# Mutating a nanobody against HolC

The target is HolC, the chi subunit of DNA polymerase III from Pseudomonadota: MAEVSFYILPSESLEERYLFACKLIEKAYRSGSFCYVLTDSAEQSRTIDDLLWTFRAGSFIPHQIYTGEPPDIARDGVYAAGSPGASAATEKVILIGSLDAPEHWQKVLFNLSSRYPDVGPQTERILEILDNSETTKEAGRNRYRRYQQSGMPVTTHKDW

The starting nanobody, numbered sequentially like the target: QVQLQESGGGLVQPGGSLRLSCAASGSIFSTSWMGWYRQPPGKQREWVATITTSGRTYYADSVKGRFAISRDNAKNTVYLQMNDLKPEDTAVYYCNADNFPLGSWGQGTQVTVSS

The two are predicted to dock like this:
Amino acid sequence: MAEVSFYILPSESLEERYLFACKLIEKAYRSGSFCYVLTDSAEQSRTIDDLLWTFRAGSFIPHQIYTGEPPDIARDGVYAAGSPGASAATEKVILIGSLDAPEHWQKVLFNLSSRYPDVGPQTERILEILDNSETTKEAGRNRYRRYQQSGMPVTTHKDW
Amino acid sequence: QVQLQESGGGLVQPGGSLRLSCAASGSIFSTSWMGWYRQPPGKQREWVATITTSGRTYYADSVKGRFAISRDNAKNTVYLQMNDLKPEDTAVYYCNADNFPLGSWGQGTQVTVSS
């Protein structure tokens, strides 16, 4: 059963929202989970992809844009193909895309989109990151309701 | 439940000032982010300012440097000081108490900036 966390930023700044998302993605990557970042568009995906390279000096998080072809499965289900200098058995590349997450990237879902994500039986965490715009919050309220109706525990974080 | 009542709207000339007040009733004011939104004629409601429970303030770019939000937790009241008003500030202004996913809205107060 997935646990859902909503993080509400107090401004409408997309830059602040995306920067906060990158910090959470880094924490999840460091914990060793397969992570997917769900976006609404190729443009949003490119923005997050670029920001992950630059948001913190010295941060290096293997990531790539997903367009429907997931990286090759490494032995024992660990994905590491295409990462320079990394062992195939130890790298868990972050995927970013506007398509639903491929099966092996459904454990931790970051939702930057307006859509309800495809939640699989392996999904453990859903992280919802909202700015303070009413459009974004109203869509988020609809997803909040759906998560609750599906029996998922939902927590809201603000004032951090 | 928080019930909200705005006051202080009116007609003002460009360059003028106006102070809006929003009185909140209910027990959860101190745990809510308080905010002001506005709906210009024929447009969707837009965010203006937010003050968090810790007192940090955030503003839309269109009002930065002209508007100031503040709160008085002893009086359960939030204020919006509006200076250097422009015709584009003409709108119905709504007070909001936000404790996502829940939120409460006031009925609004009209601000008209016209020569």

Every structure and binding outcome here is computed, with no measurement behind it.

## Candidate 1

The starting nanobody, our first incumbent, gets Y to R at position 58 and N to P at 99. Y58 rests against the target's P10 and S11; N99 hydrogen-bonds to its K158. Would one anticipate weaker binding?

Prediction: Yes, much weaker. No reliable binding arrangement emerges. Proline may distort CDR3, or arginine may suit P10 poorly.

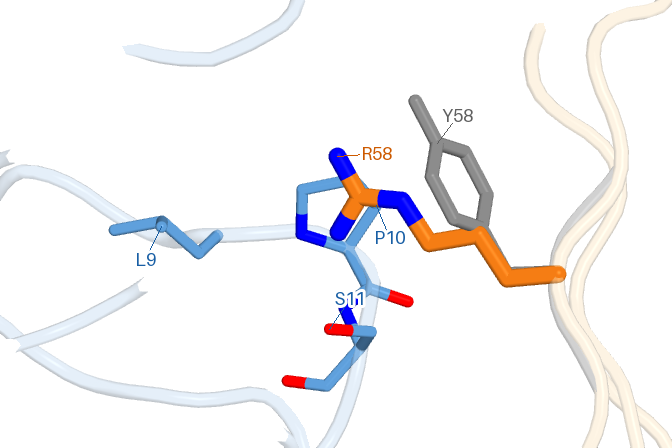
Y to R at 58 near target P10 and S11, with old side chain gray, new orange and target blue. Each close-up shows one of several predicted models, with close polar atoms joined by dashes; the discussion ignores those that don't recur across predictions.

## Candidate 2

Next come F to L at position 100 and P to A at 101. F100 nestles among the target's F6, I8, L130 and Y144; P101 touches Y144 and hydrogen-bonds through its backbone to R141. Would this bind less well?

Prediction: Yes, far less well. The docking becomes uncertain. Leucine may underfill the pocket, and alanine may loosen the loop.

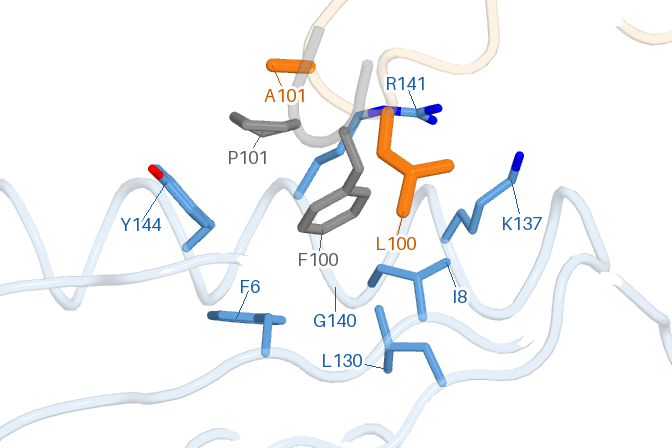
F to L at 100 and P to A at 101, near target F6 and Y144.

## Candidate 3

This pairs W to T at position 33 with Y to A at 58. W33 covers the target's I8 to P10 and K158 and hydrogen-bonds to D159; Y58 also meets P10. Does binding change?

Prediction: It seems to weaken sharply. No convincing complex forms, perhaps because shrinking both residues leaves too little against P10.

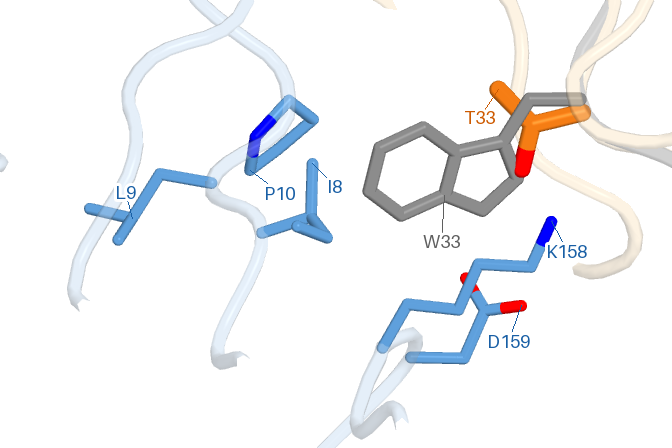
W to T at 33, near target I8, P10 and D159.

## Candidate 4

Here we have T to V at position 50 and Y to M at 58. T50 hydrogen-bonds to the target's N132, while Y58 contacts P10 and S11. Should we expect weaker binding?

Prediction: No, comparable binding. Both new side chains lean on P10, so nonpolar contact may offset the lost hydrogen bond. The incumbent stays.

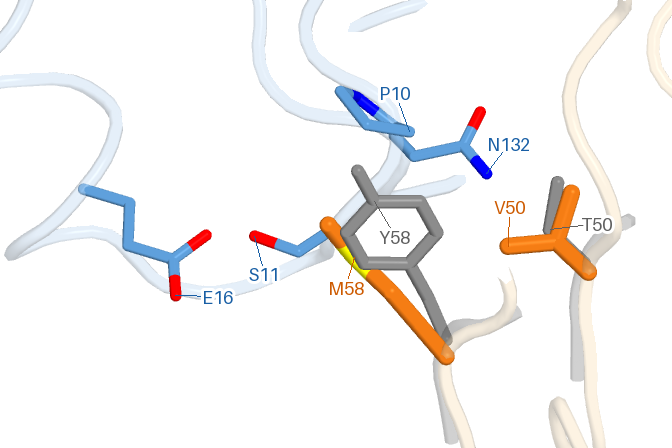
T to V at 50 and Y to M at 58, near target P10 and N132.

## Candidate 5

Y to F at position 58 accompanies F to H at 100, altering the rings against the target's P10 and in its F6 pocket, respectively. Would binding suffer?

Prediction: Yes, badly. The nanobody finds no dependable placement. Histidine is plausibly too polar for the pocket, though the mutations aren't tested separately.

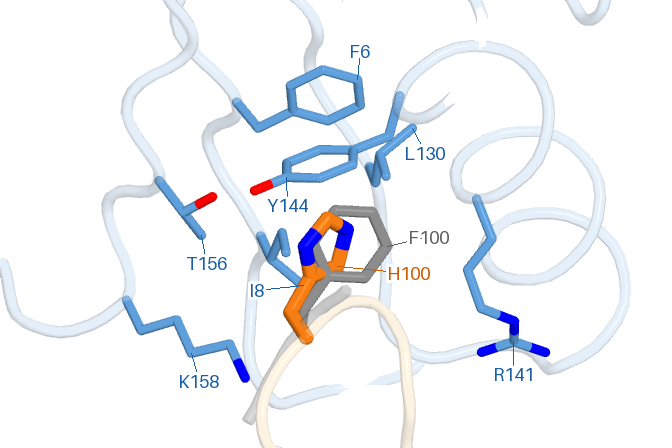
F to H at 100, near target F6, I8 and L130.

## Candidate 6

The mutations are T to S at position 31 and P to Y at 101. T31 grazes the target's K158; P101 meets R141 and Y144. Is binding affected?

Prediction: Apparently it drops steeply. No trustworthy interface remains. Losing proline's backbone constraint seems a likelier cause than trimming a peripheral threonine.

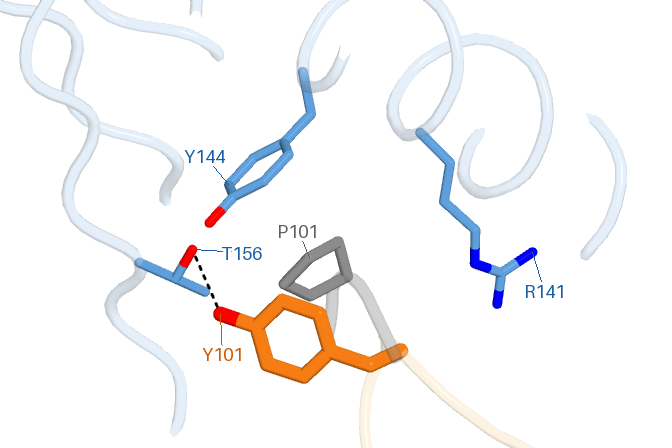
P to Y at 101, near target R141 and Y144.

## Candidate 7

Y to M at position 58 joins P to D at 101. The old residues touch the target's P10 and Y144, respectively. Would one anticipate a loss of binding?

Prediction: Yes, a large one, with the docking unresolved. Since candidate 4 tolerates M58, suspicion falls on replacing proline.

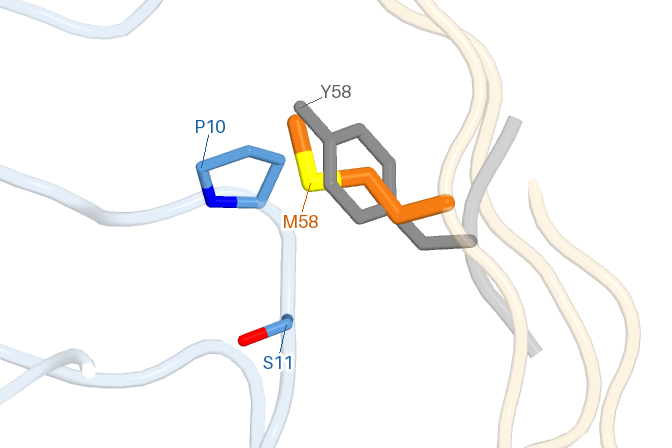
Y to M at 58, near target P10 and S11.

## Candidate 8

Now it's Y to I at position 58 and N to G at 99, replacing contacts with the target's P10, S11 and K158. Would this bind less well?

Prediction: Yes, much less well. No clear complex appears. Glycine cannot reproduce asparagine's side-chain bonding and may make CDR3 too flexible.

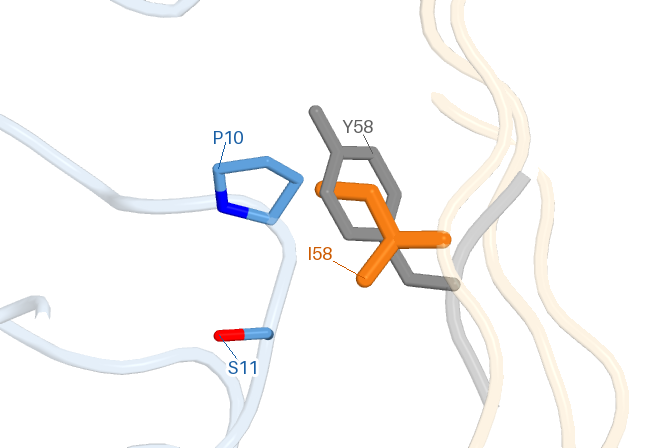
Y to I at 58, near target P10 and S11.

## Candidate 9

W to Y at position 33 comes with F to V at 100. Both original rings touch the target's I8, and F100 also reaches F6 and Y144. Does this matter for binding?

Prediction: It seems to, weakening it greatly. The placement is unreliable, possibly because valine is too short to fill the pocket.

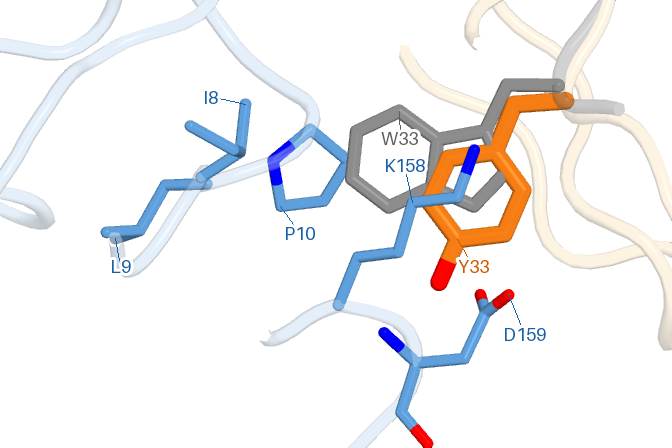
W to Y at 33, near target I8, P10 and K158.

## Candidate 10

Take T to N at position 50 and D to Y at 98. T50 hydrogen-bonds to the target's N132; D98 forms a salt bridge with its K137. Is weaker binding expected?

Prediction: Yes, far weaker. No credible interface results. Tyrosine adds bulk and removes a charge that probably suits this basic patch.

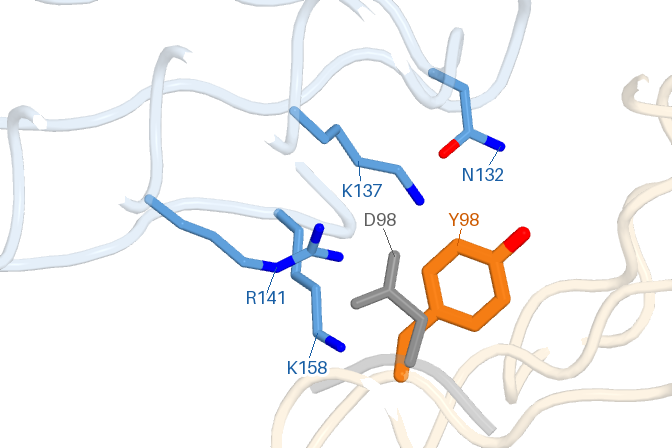
D to Y at 98, near target K137, R141 and K158.

## Candidate 11

This candidate has S to R at position 54 and L to E at 102. Neither original residue consistently touches the target. Would it bind less well?

Prediction: No, it would bind better, and it becomes the incumbent. R54 forms a salt bridge with the target's D159 and lies against W160, while the binder's D98 gains a bridge to K158. E102 makes no lasting contact, so arginine is the likelier contributor.

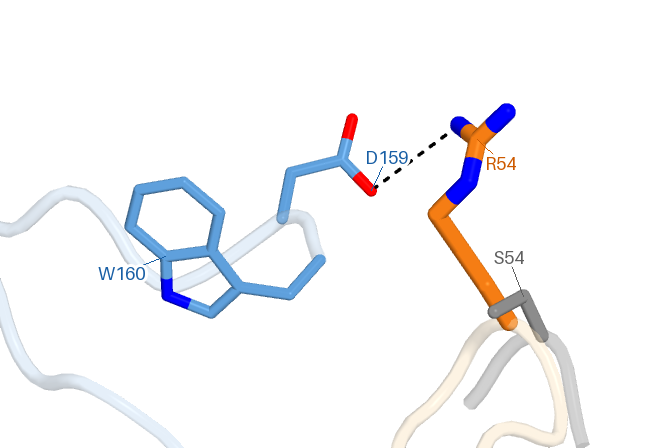
S to R at 54, near target D159 and W160.

## Candidate 12

We try N to Y at position 99 and P to Y at 101. N99 now only brushes the target's K158; P101 still meets R141 and Y144. Does binding change?

Prediction: It appears to weaken drastically. The complex is poorly defined, perhaps because the added rings crowd or reshape the loop around F100.

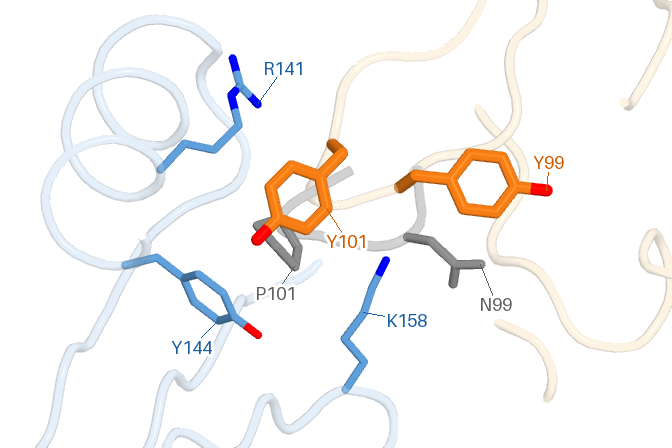
N to Y at 99 and P to Y at 101, near target R141 and K158.

## Candidate 13

Next are M to L at position 34 and G to Y at 103, neither position in regular contact with the target. Would one anticipate weaker binding?

Prediction: No, stronger, and both mutations carry forward. Y103 settles against the target's R141, and D98 trades its K158 salt bridge for one with R141. Aromatic rings pair well with arginine, which may explain the gain, though L34 could help indirectly.

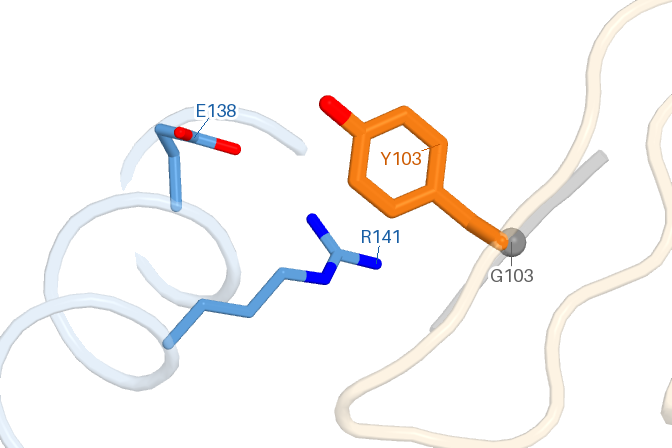
G to Y at 103, near target E138 and R141.

## Candidate 14

T to K at position 53 goes with N to L at 99. Both old residues skim the target's K158, and T53 also skims D159. Would binding be poorer?

Prediction: Yes, poorer. K53 gains a salt bridge to D159, and L99 remains marginal. The contacts don't explain the decline.

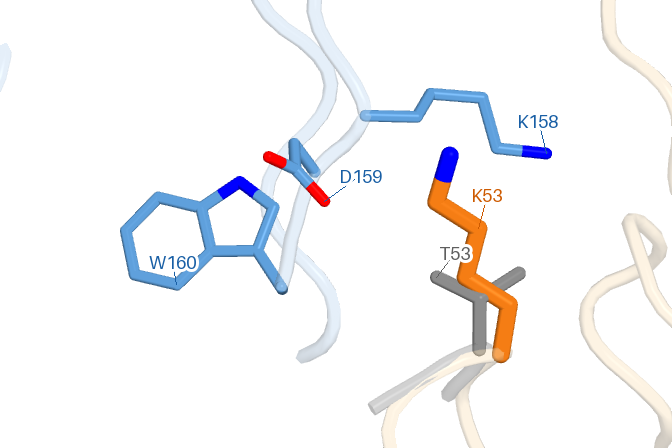
T to K at 53, near target K158, D159 and W160.

## Candidate 15

Consider T to V at position 53 and Y to V at 58. T53 lightly touches the target's K158 and D159; Y58 sits on P10. Is binding affected?

Prediction: It doesn't appear to be, so the incumbent stays. V53 remains peripheral and V58 contacts P10 and S11, suggesting that position 58 needs no ring.

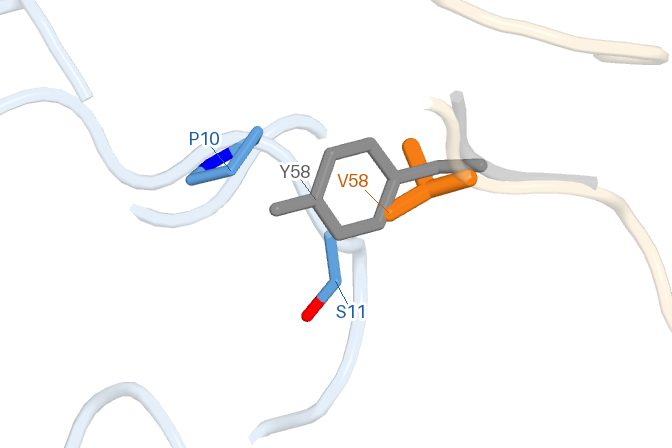
Y to V at 58, near target P10 and S11.

## Candidate 16

Here D to Y at position 98 joins P to M at 101. D98 bridges the target's K137 and R141, and P101 adjoins R141 and Y144. Should we anticipate weaker binding?

Prediction: Yes, very much weaker. The docking is indeterminate. Losing either the charge pairing or proline's rigidity could be responsible.

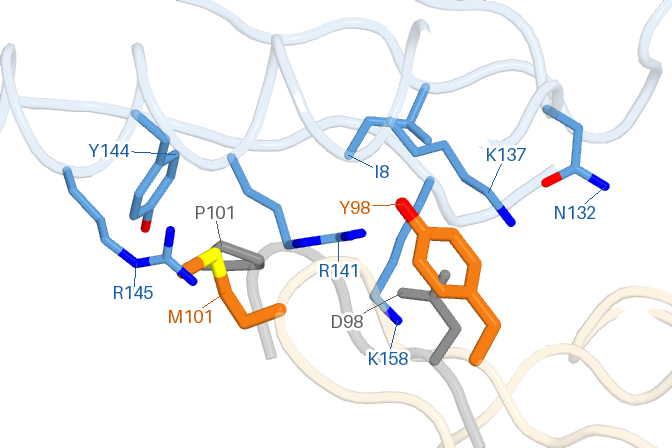
D to Y at 98 and P to M at 101, near target K137, R141 and Y144.

## Candidate 17

This combines W to T at position 33 with Y to L at 58. W33 spans the target's I8 to P10, K158 and W160; Y58 touches P10. Would it bind less well?

Prediction: No, it would bind better, making it the incumbent. T33 hardly reaches K158, but L58 covers P10 and S11, and the binder's T52 now meets W160. Removing tryptophan may let the surfaces settle closer. Candidate 3 also carries T33, so the difference may lie in leucine's greater bulk than alanine, or in the mutations adopted since.

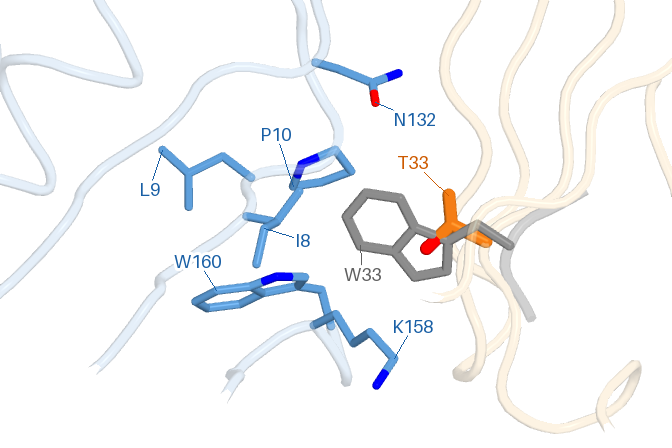
W to T at 33, near target P10, K158 and W160.

## Candidate 18

L to H at position 58 comes with N to S at 99. L58 lies on the target's P10 and S11; N99 presses against and hydrogen-bonds to K158. Does binding change?

Prediction: It seems to weaken severely. H58 keeps P10 and hydrogen-bonds to W160's backbone, but the binder's T52 loses both residues, and S99 scarcely reaches K158. Histidine's new bond probably cannot repay those losses.

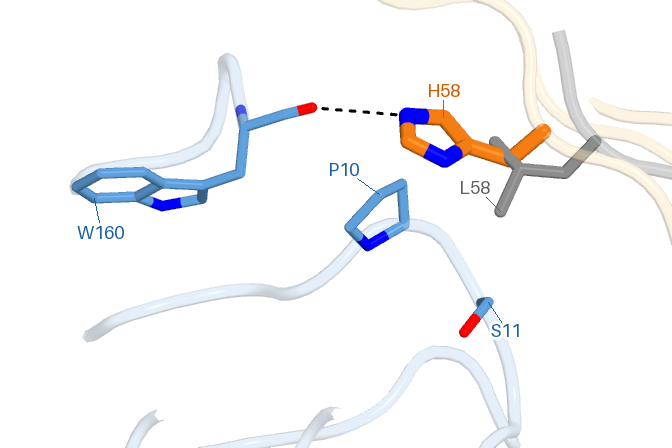
L to H at 58, near target P10, S11 and W160.

## What HolC wants from a binder

The best design is candidate 17, predicted to bind far better than the start: QVQLQESGGGLVQPGGSLRLSCAASGSIFSTSTLGWYRQPPGKQREWVATITTRGRTLYADSVKGRFAISRDNAKNTVYLQMNDLKPEDTAVYYCNADNFPEYSWGQGTQVTVSS

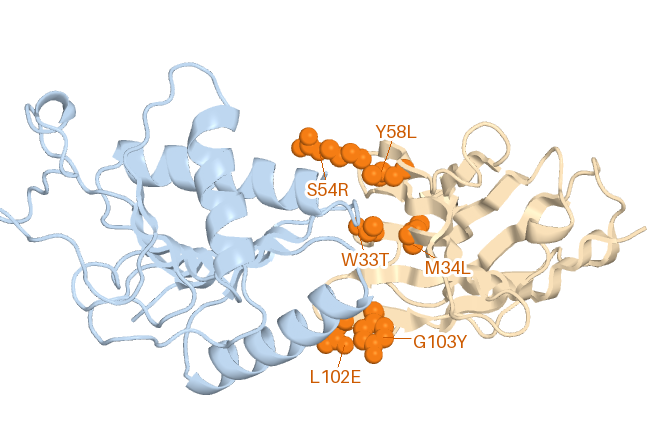
The final complex, with target pale blue, binder pale orange and mutated side chains as orange spheres.

The predictions favor keeping the CDR3 core: acidic D98 against the target's K137 and R141, N99 beside K158, aromatic F100 in the pocket of F6, I8, L130 and Y144, and rigid P101 next door. Every candidate altering these fares worse, although each carries a second mutation.

Around that core, they favor arginine at binder position 54 for the target's D159 and W160, tyrosine at 103 for R141, and T52 against W160. Position 58 appears to suit a moderately sized nonpolar side chain over P10, such as leucine, and in that setting position 33 can be small. The framework's R45 and W105 add contacts with the target's E134.

The modelled pairings argue against shrinking both 33 and 58 drastically, putting a charged or strongly polar residue at 58, or assuming that another salt bridge always helps.